Walking a Three-Helix Binder Across a Ribonuclease P Protein, One Mutation at a Time

The target is the protein component of ribonuclease P, from an unclassified member of the Armatimonadota; the sequence used here may be one domain of it. Ribonuclease P is the enzyme that trims the leading end off precursor transfer RNAs.

Target sequence: MKGPSKRRFDEIYNQGRRFRGDFLTLIVTPGQGLVGIATSKKLGAKPQRNRQKRRIRAMISTQMQPTTQDWVLVVGMKCLRTEYATLRIELTHLIGEANSWVGGSASS

The binder is a small helical protein of 90 residues, and its starting sequence is the first running best.

Starting binder sequence: DNPYELIERFLRRLDREFRRGEISPEQFGREALAALRFLLRRRRRNPGSARSPAIERAIRAAVRLLRMLSRLGYSGFFREAEREVRRADQ

In silico complex, binder last:
């Protein structure tokens, strides 16, 4: 799983299509399989935010990789109290929405 | 891919991993129950439209996995699933 450069991250974040869930927001553009993670400063200090990023990267790293899209996944405040399984199924659903919207550009 | 069909595919993969001994019964139950809760919440939030066949199939798939787990001696997850379904239908 490769992350975007700062410049690419900002492009995705500002210009991408948003798919919103209760805990996560998936921001999507056409791309080459880059995955970035954004946390709100409201989640806490930088070490705490980095801990949440690592948790989310672990969740994604198995089978949730784009091939023709770039993603930024925004981690919401509610993630701090939410079970891993709950976050995983929401992300699965958001990926499904993103794949349907882009006309079936999904990796299957 | 329909997002609910992707969830069905996730559940089938979960079932295969469990049958191969790659995840514990407790992990299997937690994942299937989380999927069911998510699907019931989504269905509840769309009360003005006919229930999608895809979401209903995904709900049935999650319930089927939990029922199977119950028959293997881990009934707590299925009993919780029954409560969740009953509450969602009221």
């Amino acid at each position: 799983m490769k992350g975007p450069s700062k410049r690419r991250f900002d492009e995705i974040y500002n210009q991408g299509r948003r798919f919103r869930g209760d805990f996560l927001t998936l921001i999507v553009t056409p791309g080459q399989g880059l995955v970035g993670i954004a946390t709100s400063k409201k989640l806490g200090a930088k070490p705490q935010r980095n801990r949440q990023k690592r948790r989310i990267r672990a969740m994604i790293s198995t089978q949730m990789q784009p091939t023709t899209q770039d993603w930024v996944l925004v981690v919401g405040m509610k993630c701090l109290r939410t079970e891993y399984a709950t976050l995983r199924i929401e992300l699965t659903h958001l990926i499904g929405e993103a794949n349907s919207w882009v006309g079936g550009s999904a990796s299957s | 891919d329909n997002p609910y069909e992707l969830i069905e595919r996730f559940l089938r993969r979960l079932d295969r991993e469990f049958r191969r001994g790659e995840i514990s019964p407790e992990q299997f139950g937690r994942e299937a129950l989380a999927a069911l809760r998510f699907l019931l919440r989504r269905r509840r939030r769309n009360p003005g439209s006919a229930r999608s066949p895809a979401i209903e199939r995904a709900i049935r798939a999650a319930v089927r996995l939990l029922r199977m787990l119950s028959r293997l001696g881990y009934s707590g997850f299925f009993r919780e699933a029954e409560r969740e379904v009953r509450r969602a239908d009221q």

The site on the target is mostly one helical stretch, from Y84 to S100, joined by T62, Q63, M64 and the loop residue D22. It mixes greasy spots such as I89 and I95 with charged ones: R88 is positive, while D22, E90 and E97 are negative. The aromatic H93 sits among them.

The binder meets this surface with two helices. From helix 1, P3, Y4, L6, I7 and F10 lie against the target. From helix 2, A34, A35 and F38 add further packing, E31 pairs with the target's R88, R42 pairs with E97, and R41 and R45 both pair with D22. At the binder's front end, the backbone of D1 hydrogen-bonds to S100.

All the structures and all the effects on binding described below come from computer prediction, not from laboratory measurement. Each step changes the running best, and a mutation is carried forward only if the prediction favors it.

The first step is R42Y, on helix 2 of the binder. R42 rests against the target's H93 and forms a salt bridge with E97. It is R42Y whose consequences for binding are reported here: predicted binding worsens sharply, so R42 stays. The model no longer settles on a placement it can trust, leaving no new contacts to read. Tyrosine cannot pair with E97 through charge, but that loss alone may not explain so large a fall; the bulk of the new ring may matter too.

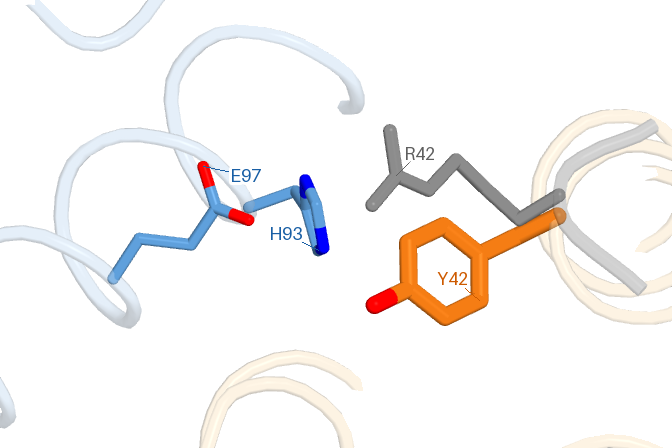
Close-up of R42Y with target residues H93 and E97; the old side chain is gray, the new one orange and the target's residues blue. Only one of the repeated predictions is pictured each time, with dashes for its possible hydrogen bonds; some don't hold up in repeat predictions, and the text doesn't count them.

The next step is I7S, on helix 1. I7 is a greasy side chain lying against the target's I89 and H93. The interface with I7S is likely far worse than that of the running best, according to the prediction, and I7 is kept. Again no trustworthy placement emerges. Serine is smaller and polar, so it probably gives up the greasy contact that isoleucine offers I89.

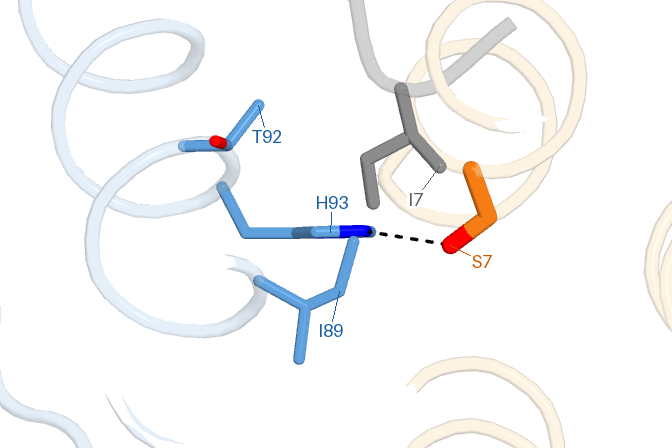
Close-up of I7S with target residues I89, T92 and H93.

Now R41Y, on helix 2. R41 forms a salt bridge with the target's D22. Versus the running best, R41Y is predicted to bind worse, and the mutation is dropped. Y41 only grazes D22, and the neighboring R45 loses its own salt bridge to the same residue. The likely reason is charge: D22 is negative, and tyrosine brings no positive charge to meet it.

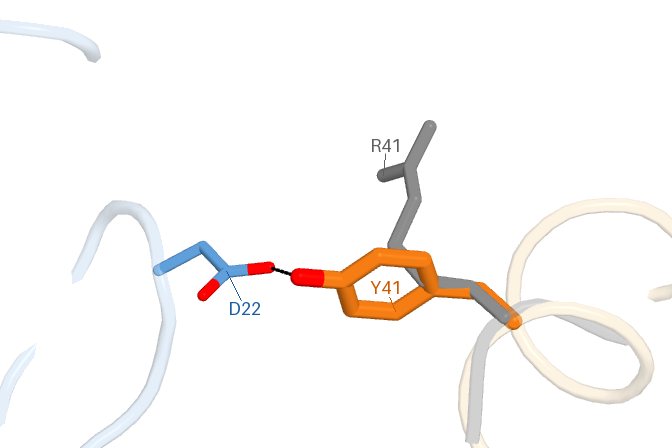
Close-up of R41Y with target residue D22.

The same position is tried again with R41K. The starting point is unchanged, with R41 paired to the target's D22. It is R41K whose consequences for binding are reported here: predicted binding improves, and K41 joins the running best. Lysine keeps the positive charge and the salt bridge with D22. That explains why the change is tolerated, but the contacts do not show why lysine should do better than arginine.

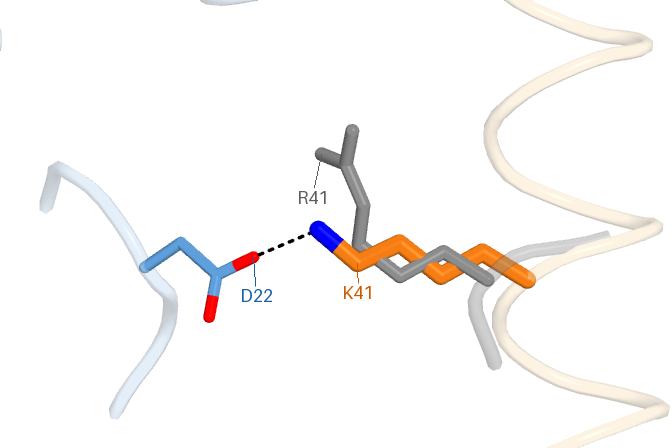
Close-up of R41K with target residue D22.

M68K moves to helix 3. M68 has no steady contact with the target. The interface with M68K is likely about equal to that of the running best, as the model sees it, so M68 stays. K68 makes no steady contact either, which fits a position that plays little direct part in binding.

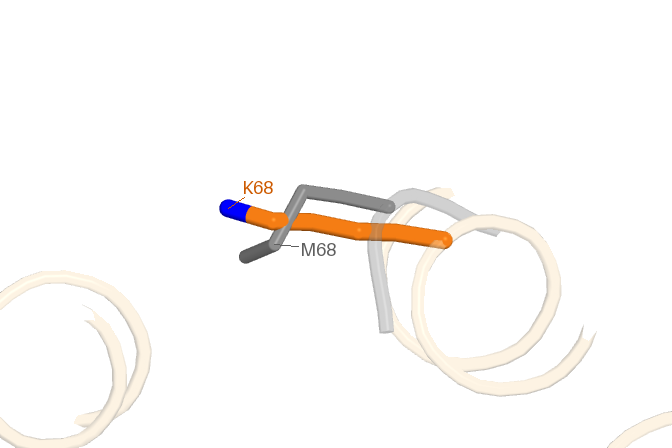
Close-up of M68K, where no target residue lies close enough to be drawn.

The next step combines three mutations: F38H and R42H on helix 2, and S49T in a loop. In the running best, F38 packs against the target's I89, E90 and H93; R42 rests on H93 and pairs with E97; S49 has no steady contact. Versus the running best, the trio F38H, R42H and S49T is predicted to bind better, and all three are carried forward. H38 still packs on I89 and H93 and gains a hydrogen bond to H93, though it leaves E90. H42 keeps its packing on H93 but gives up the salt bridge with E97. T49 touches nothing steadily, and I7 loses its contact with H93. Histidine can both stack and hydrogen-bond, which may suit a surface centered on H93, but the gain cannot be assigned to any one of the three.

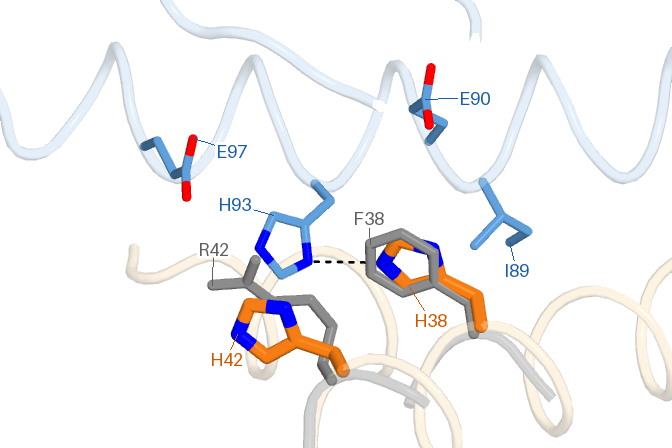
Close-up of F38H and R42H with target residues I89, E90, H93 and E97.

E31A comes next, on helix 2. E31 packs on the target's A85 and forms a salt bridge with R88. It is E31A whose consequences for binding are reported here: predicted binding holds at about the same level, and E31 is retained. A31 makes only slight contact with A85 and I89, and the binder's R13 now sits near R88, positive beside positive. Since losing the salt bridge carries no clear predicted cost, that pairing was probably contributing little overall.

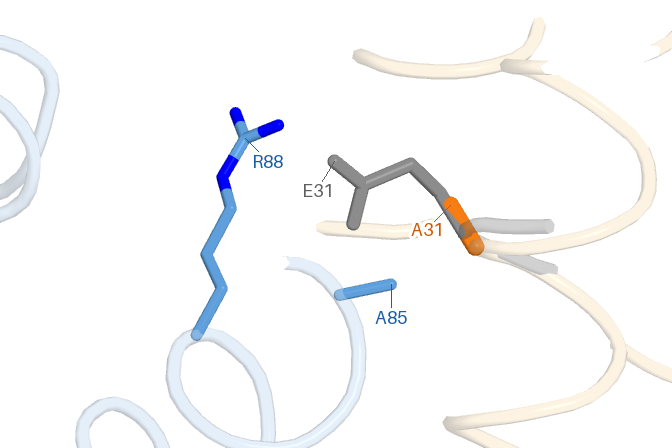
Close-up of E31A with target residues A85 and R88.

F10D returns to helix 1. F10 lays its aromatic ring against the target's R88 and I89. The interface with F10D is likely far worse than that of the running best, by the model's estimate, and F10 stays. No reliable placement is found. Aspartate could in principle attract R88, but it lacks the broad greasy surface of phenylalanine, and that loss probably matters more.

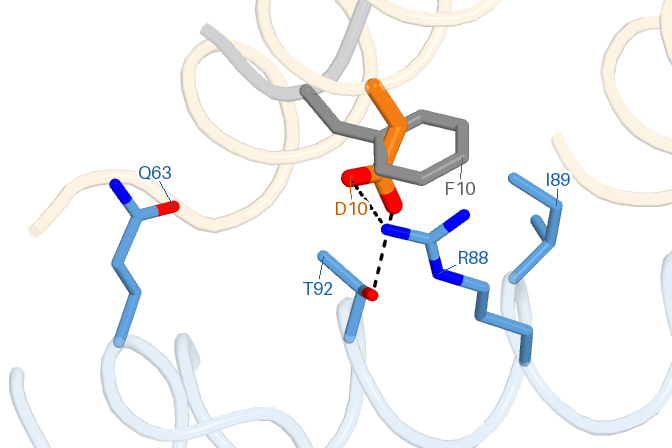
Close-up of F10D with target residues Q63, R88, I89 and T92.

A35P is a change in the middle of helix 2. A35 is a small residue packed on the target's I89. Versus the running best, A35P is predicted to bind far worse, and A35 is kept. The model loses confidence in where the binder sits. Proline disrupts the hydrogen bonding that holds a helix together, so the damage likely reaches beyond this one contact.

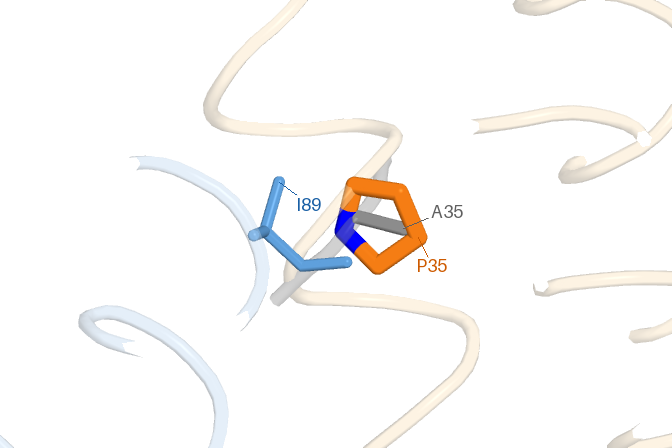
Close-up of A35P with target residue I89.

R30F is also on helix 2. R30 makes only light contact with the target's E83 and A85. It is R30F whose consequences for binding are reported here: predicted binding stays about level, and R30 remains. F30 brushes A85 and no longer reaches E83. The original contact was so slight that there was probably little to lose.

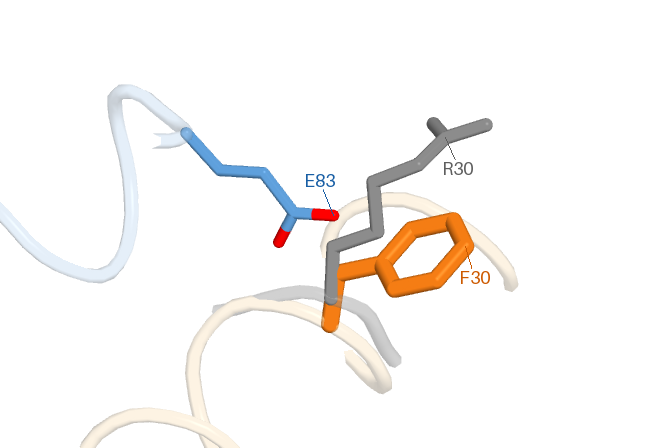
Close-up of R30F with target residue E83.

Position 31 is revisited with E31H. E31 still packs on the target's A85 and pairs with R88. The interface with E31H is likely better than that of the running best, again as a prediction, and H31 is carried forward. H31 packs on both A85 and R88 and hydrogen-bonds to R88, while I7 gains packing on T92. The histidine ring probably replaces a charge pairing with a combination of packing and hydrogen bonding.

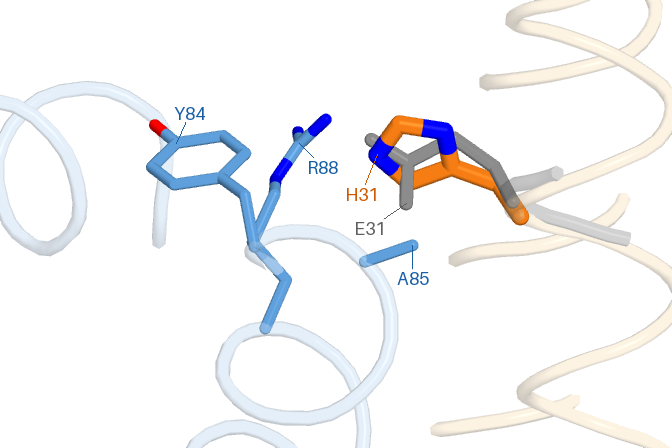
Close-up of E31H with target residues Y84, A85 and R88.

A34F puts a large ring on helix 2. A34 is a small residue resting on the target's A85. Versus the running best, A34F is predicted to bind far worse, so alanine stays. No dependable placement results. Phenylalanine is much larger than alanine, and there is probably no room for it where the helix lies close to the target.

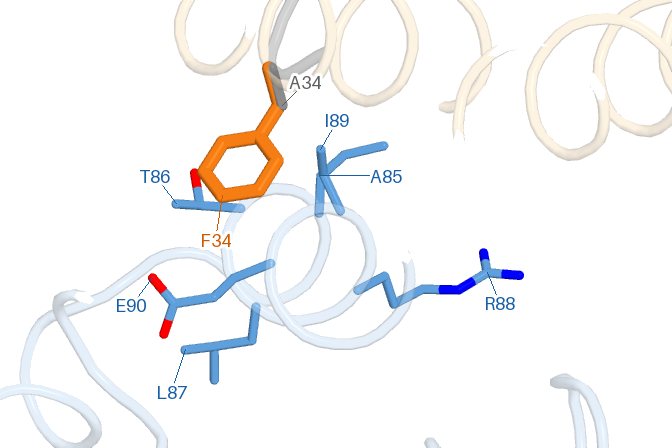
Close-up of A34F, laid onto the earlier design's pose, with target residues A85, T86, L87, R88, I89 and E90.

Another triple follows: F10L and D15F on helix 1, with H38F on helix 2. F10 packs on the target's R88 and I89, D15 has no steady contact, and H38 packs on I89 and H93 with a hydrogen bond to H93. It is this trio whose consequences for binding are reported here: predicted binding holds about steady, and none of the three is adopted. L10 keeps R88 but loses I89. F15 touches nothing steadily. F38 packs on I89, E90 and H93 without the hydrogen bond. Elsewhere I7 regains H93 and L6 loses T92. Leucine and phenylalanine are both greasy, which may be why the interface survives, but gains and losses within the trio could be masking each other.

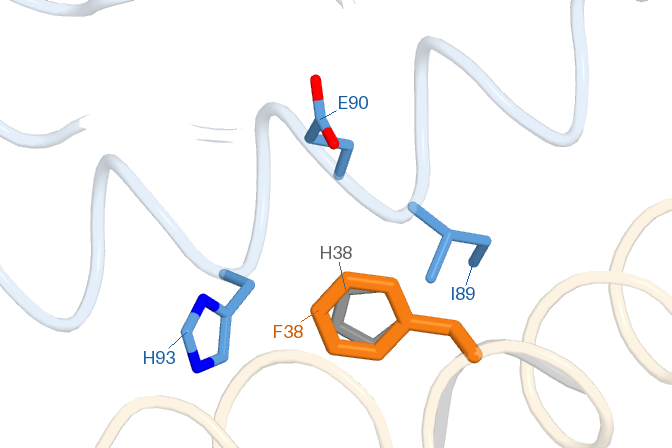
Close-up of H38F with target residues I89, E90 and H93.

I7H tests helix 1 again. In the running best, I7 packs on the target's T92. The interface with I7H is likely far worse than that of the running best, the model predicts, and I7 is kept. Yet H7 packs on T92 and H93 and hydrogen-bonds to H93, and H42 gains a hydrogen bond to H93 as well. The contacts therefore do not explain the fall. One possibility is that a polar ring is costly in a spot that favors a greasy side chain.

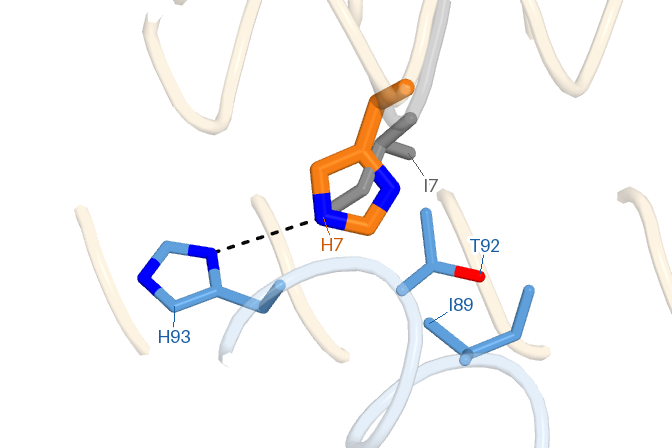
Close-up of I7H with target residues I89, T92 and H93.

The next step joins D1Y in the front loop, Y4D on helix 1 and K41N on helix 2. The backbone of D1 hydrogen-bonds to the target's S100, Y4 packs on H93, and K41 holds a salt bridge with D22. Versus the running best, D1Y, Y4D and K41N together are predicted to bind far worse, and all three are dropped. No trustworthy placement remains. Asparagine has no positive charge to offer D22, which may be part of the cause, but the three effects cannot be separated.

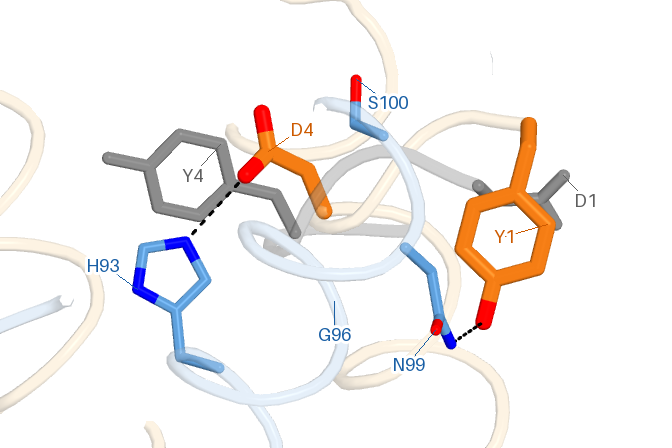
Close-up of D1Y and Y4D with target residues H93, G96, N99 and S100.

N2S is a small change in the same front loop. N2 touches the target's S100 only lightly. It is N2S whose consequences for binding are reported here: predicted binding is essentially unchanged, and N2 stays. S2 makes no steady contact. Both side chains are small and polar, and so weak a contact probably counted for little.

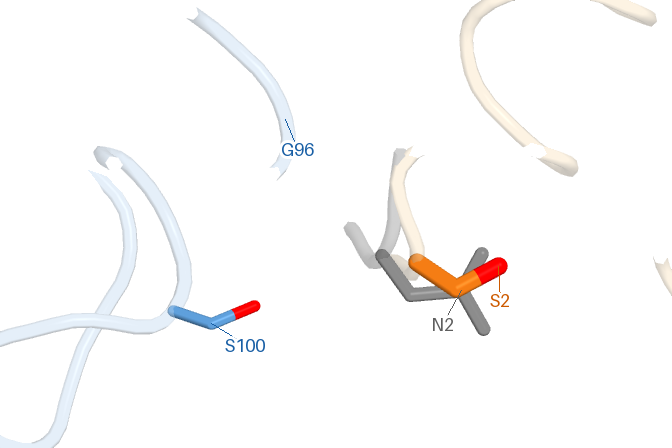
Close-up of N2S with target residues G96 and S100.

F10K places a positive charge on helix 1. F10 packs on the target's R88 and I89. The interface with F10K is likely far worse than that of the running best, in the model's judgment, and F10 is retained. The placement is no longer reliable. Lysine replaces a greasy ring with a charge of the same sign as nearby R88, a poor match on both counts.

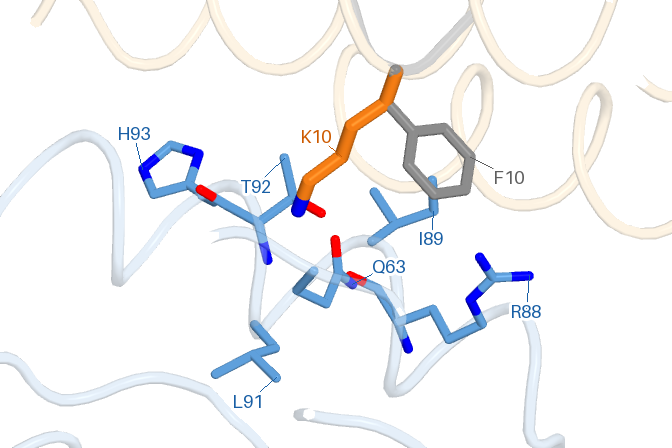
Close-up of F10K, laid onto the earlier design's pose, with target residues Q63, R88, I89, L91, T92 and H93.

I7T tries a smaller side chain on helix 1. I7 packs on the target's T92. Versus the running best, I7T is predicted to bind far worse, and isoleucine stays. T7 has no steady contact, and the whole binder shifts: L6 moves onto H93 and G96, F10 reaches T92, and P3 lets go of H93, G96 and E97. Threonine is smaller and more polar than isoleucine, so it probably anchors this helix less well.

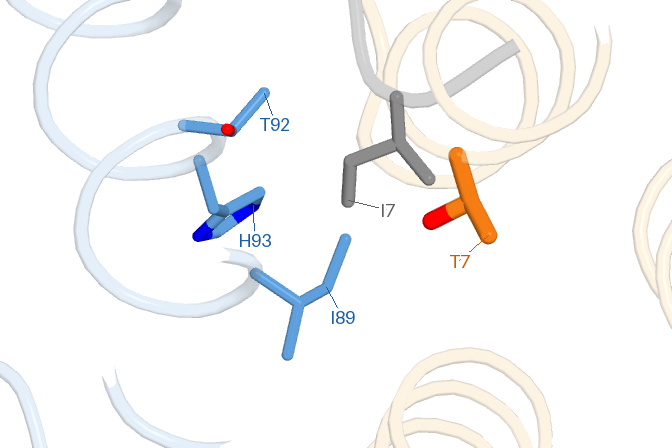
Close-up of I7T with target residues I89, T92 and H93.

The running best at this point is the overall best. It carries E31H, F38H, R41K, R42H and S49T, and it is predicted to bind far better than the starting design, with a confidently modelled interface.

Final binder sequence: DNPYELIERFLRRLDREFRRGEISPEQFGRHALAALRHLLKHRRRNPGTARSPAIERAIRAAVRLLRMLSRLGYSGFFREAEREVRRADQ

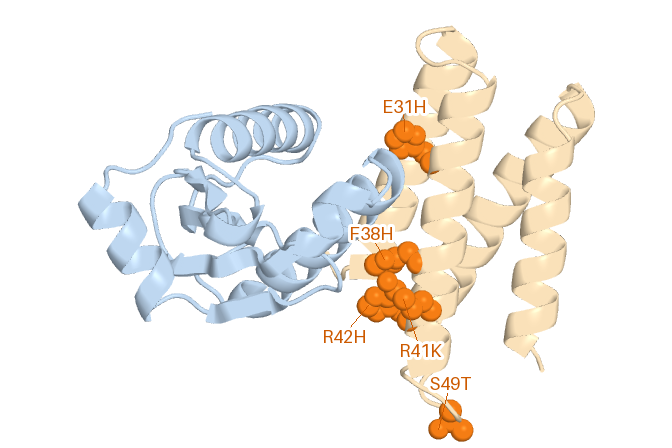
The whole final complex, with the target pale blue, the binder pale orange and the side chains that differ from the start shown as orange spheres.

What does this target want from a binder? The predictions favor a greasy core on helix 1. Position 7 calls for isoleucine: serine, threonine and histidine all fare far worse, even though histidine makes more contacts. Position 10 calls for a greasy side chain facing R88 and I89. Either sign of charge there is predicted to be very costly, while leucine has been seen only in company, where binding held.

On helix 2, the predictions favor keeping alanine at positions 34 and 35, where a bulky phenylalanine and a helix-disrupting proline respectively fail. Position 41 needs a positive charge for D22, with lysine preferred to arginine. Position 31 does best with histidine, which both packs and hydrogen-bonds near R88; glutamate and alanine come out about level behind it.

Around H93, histidine at positions 38 and 42 belongs to a favorable combination, but its separate contributions are unknown. Phenylalanine at 38 may also serve, and tyrosine at 42 is best avoided. The roles of D1 and Y4 remain unresolved, because they were changed only together with K41. Positions 2, 30 and 68 tolerate the single changes tried, so they look like poor places to seek large gains. Broadly, the advice is to protect the greasy contacts and the tight helix packing first, then match D22 with positive charge, and use histidine where it can both pack and hydrogen-bond.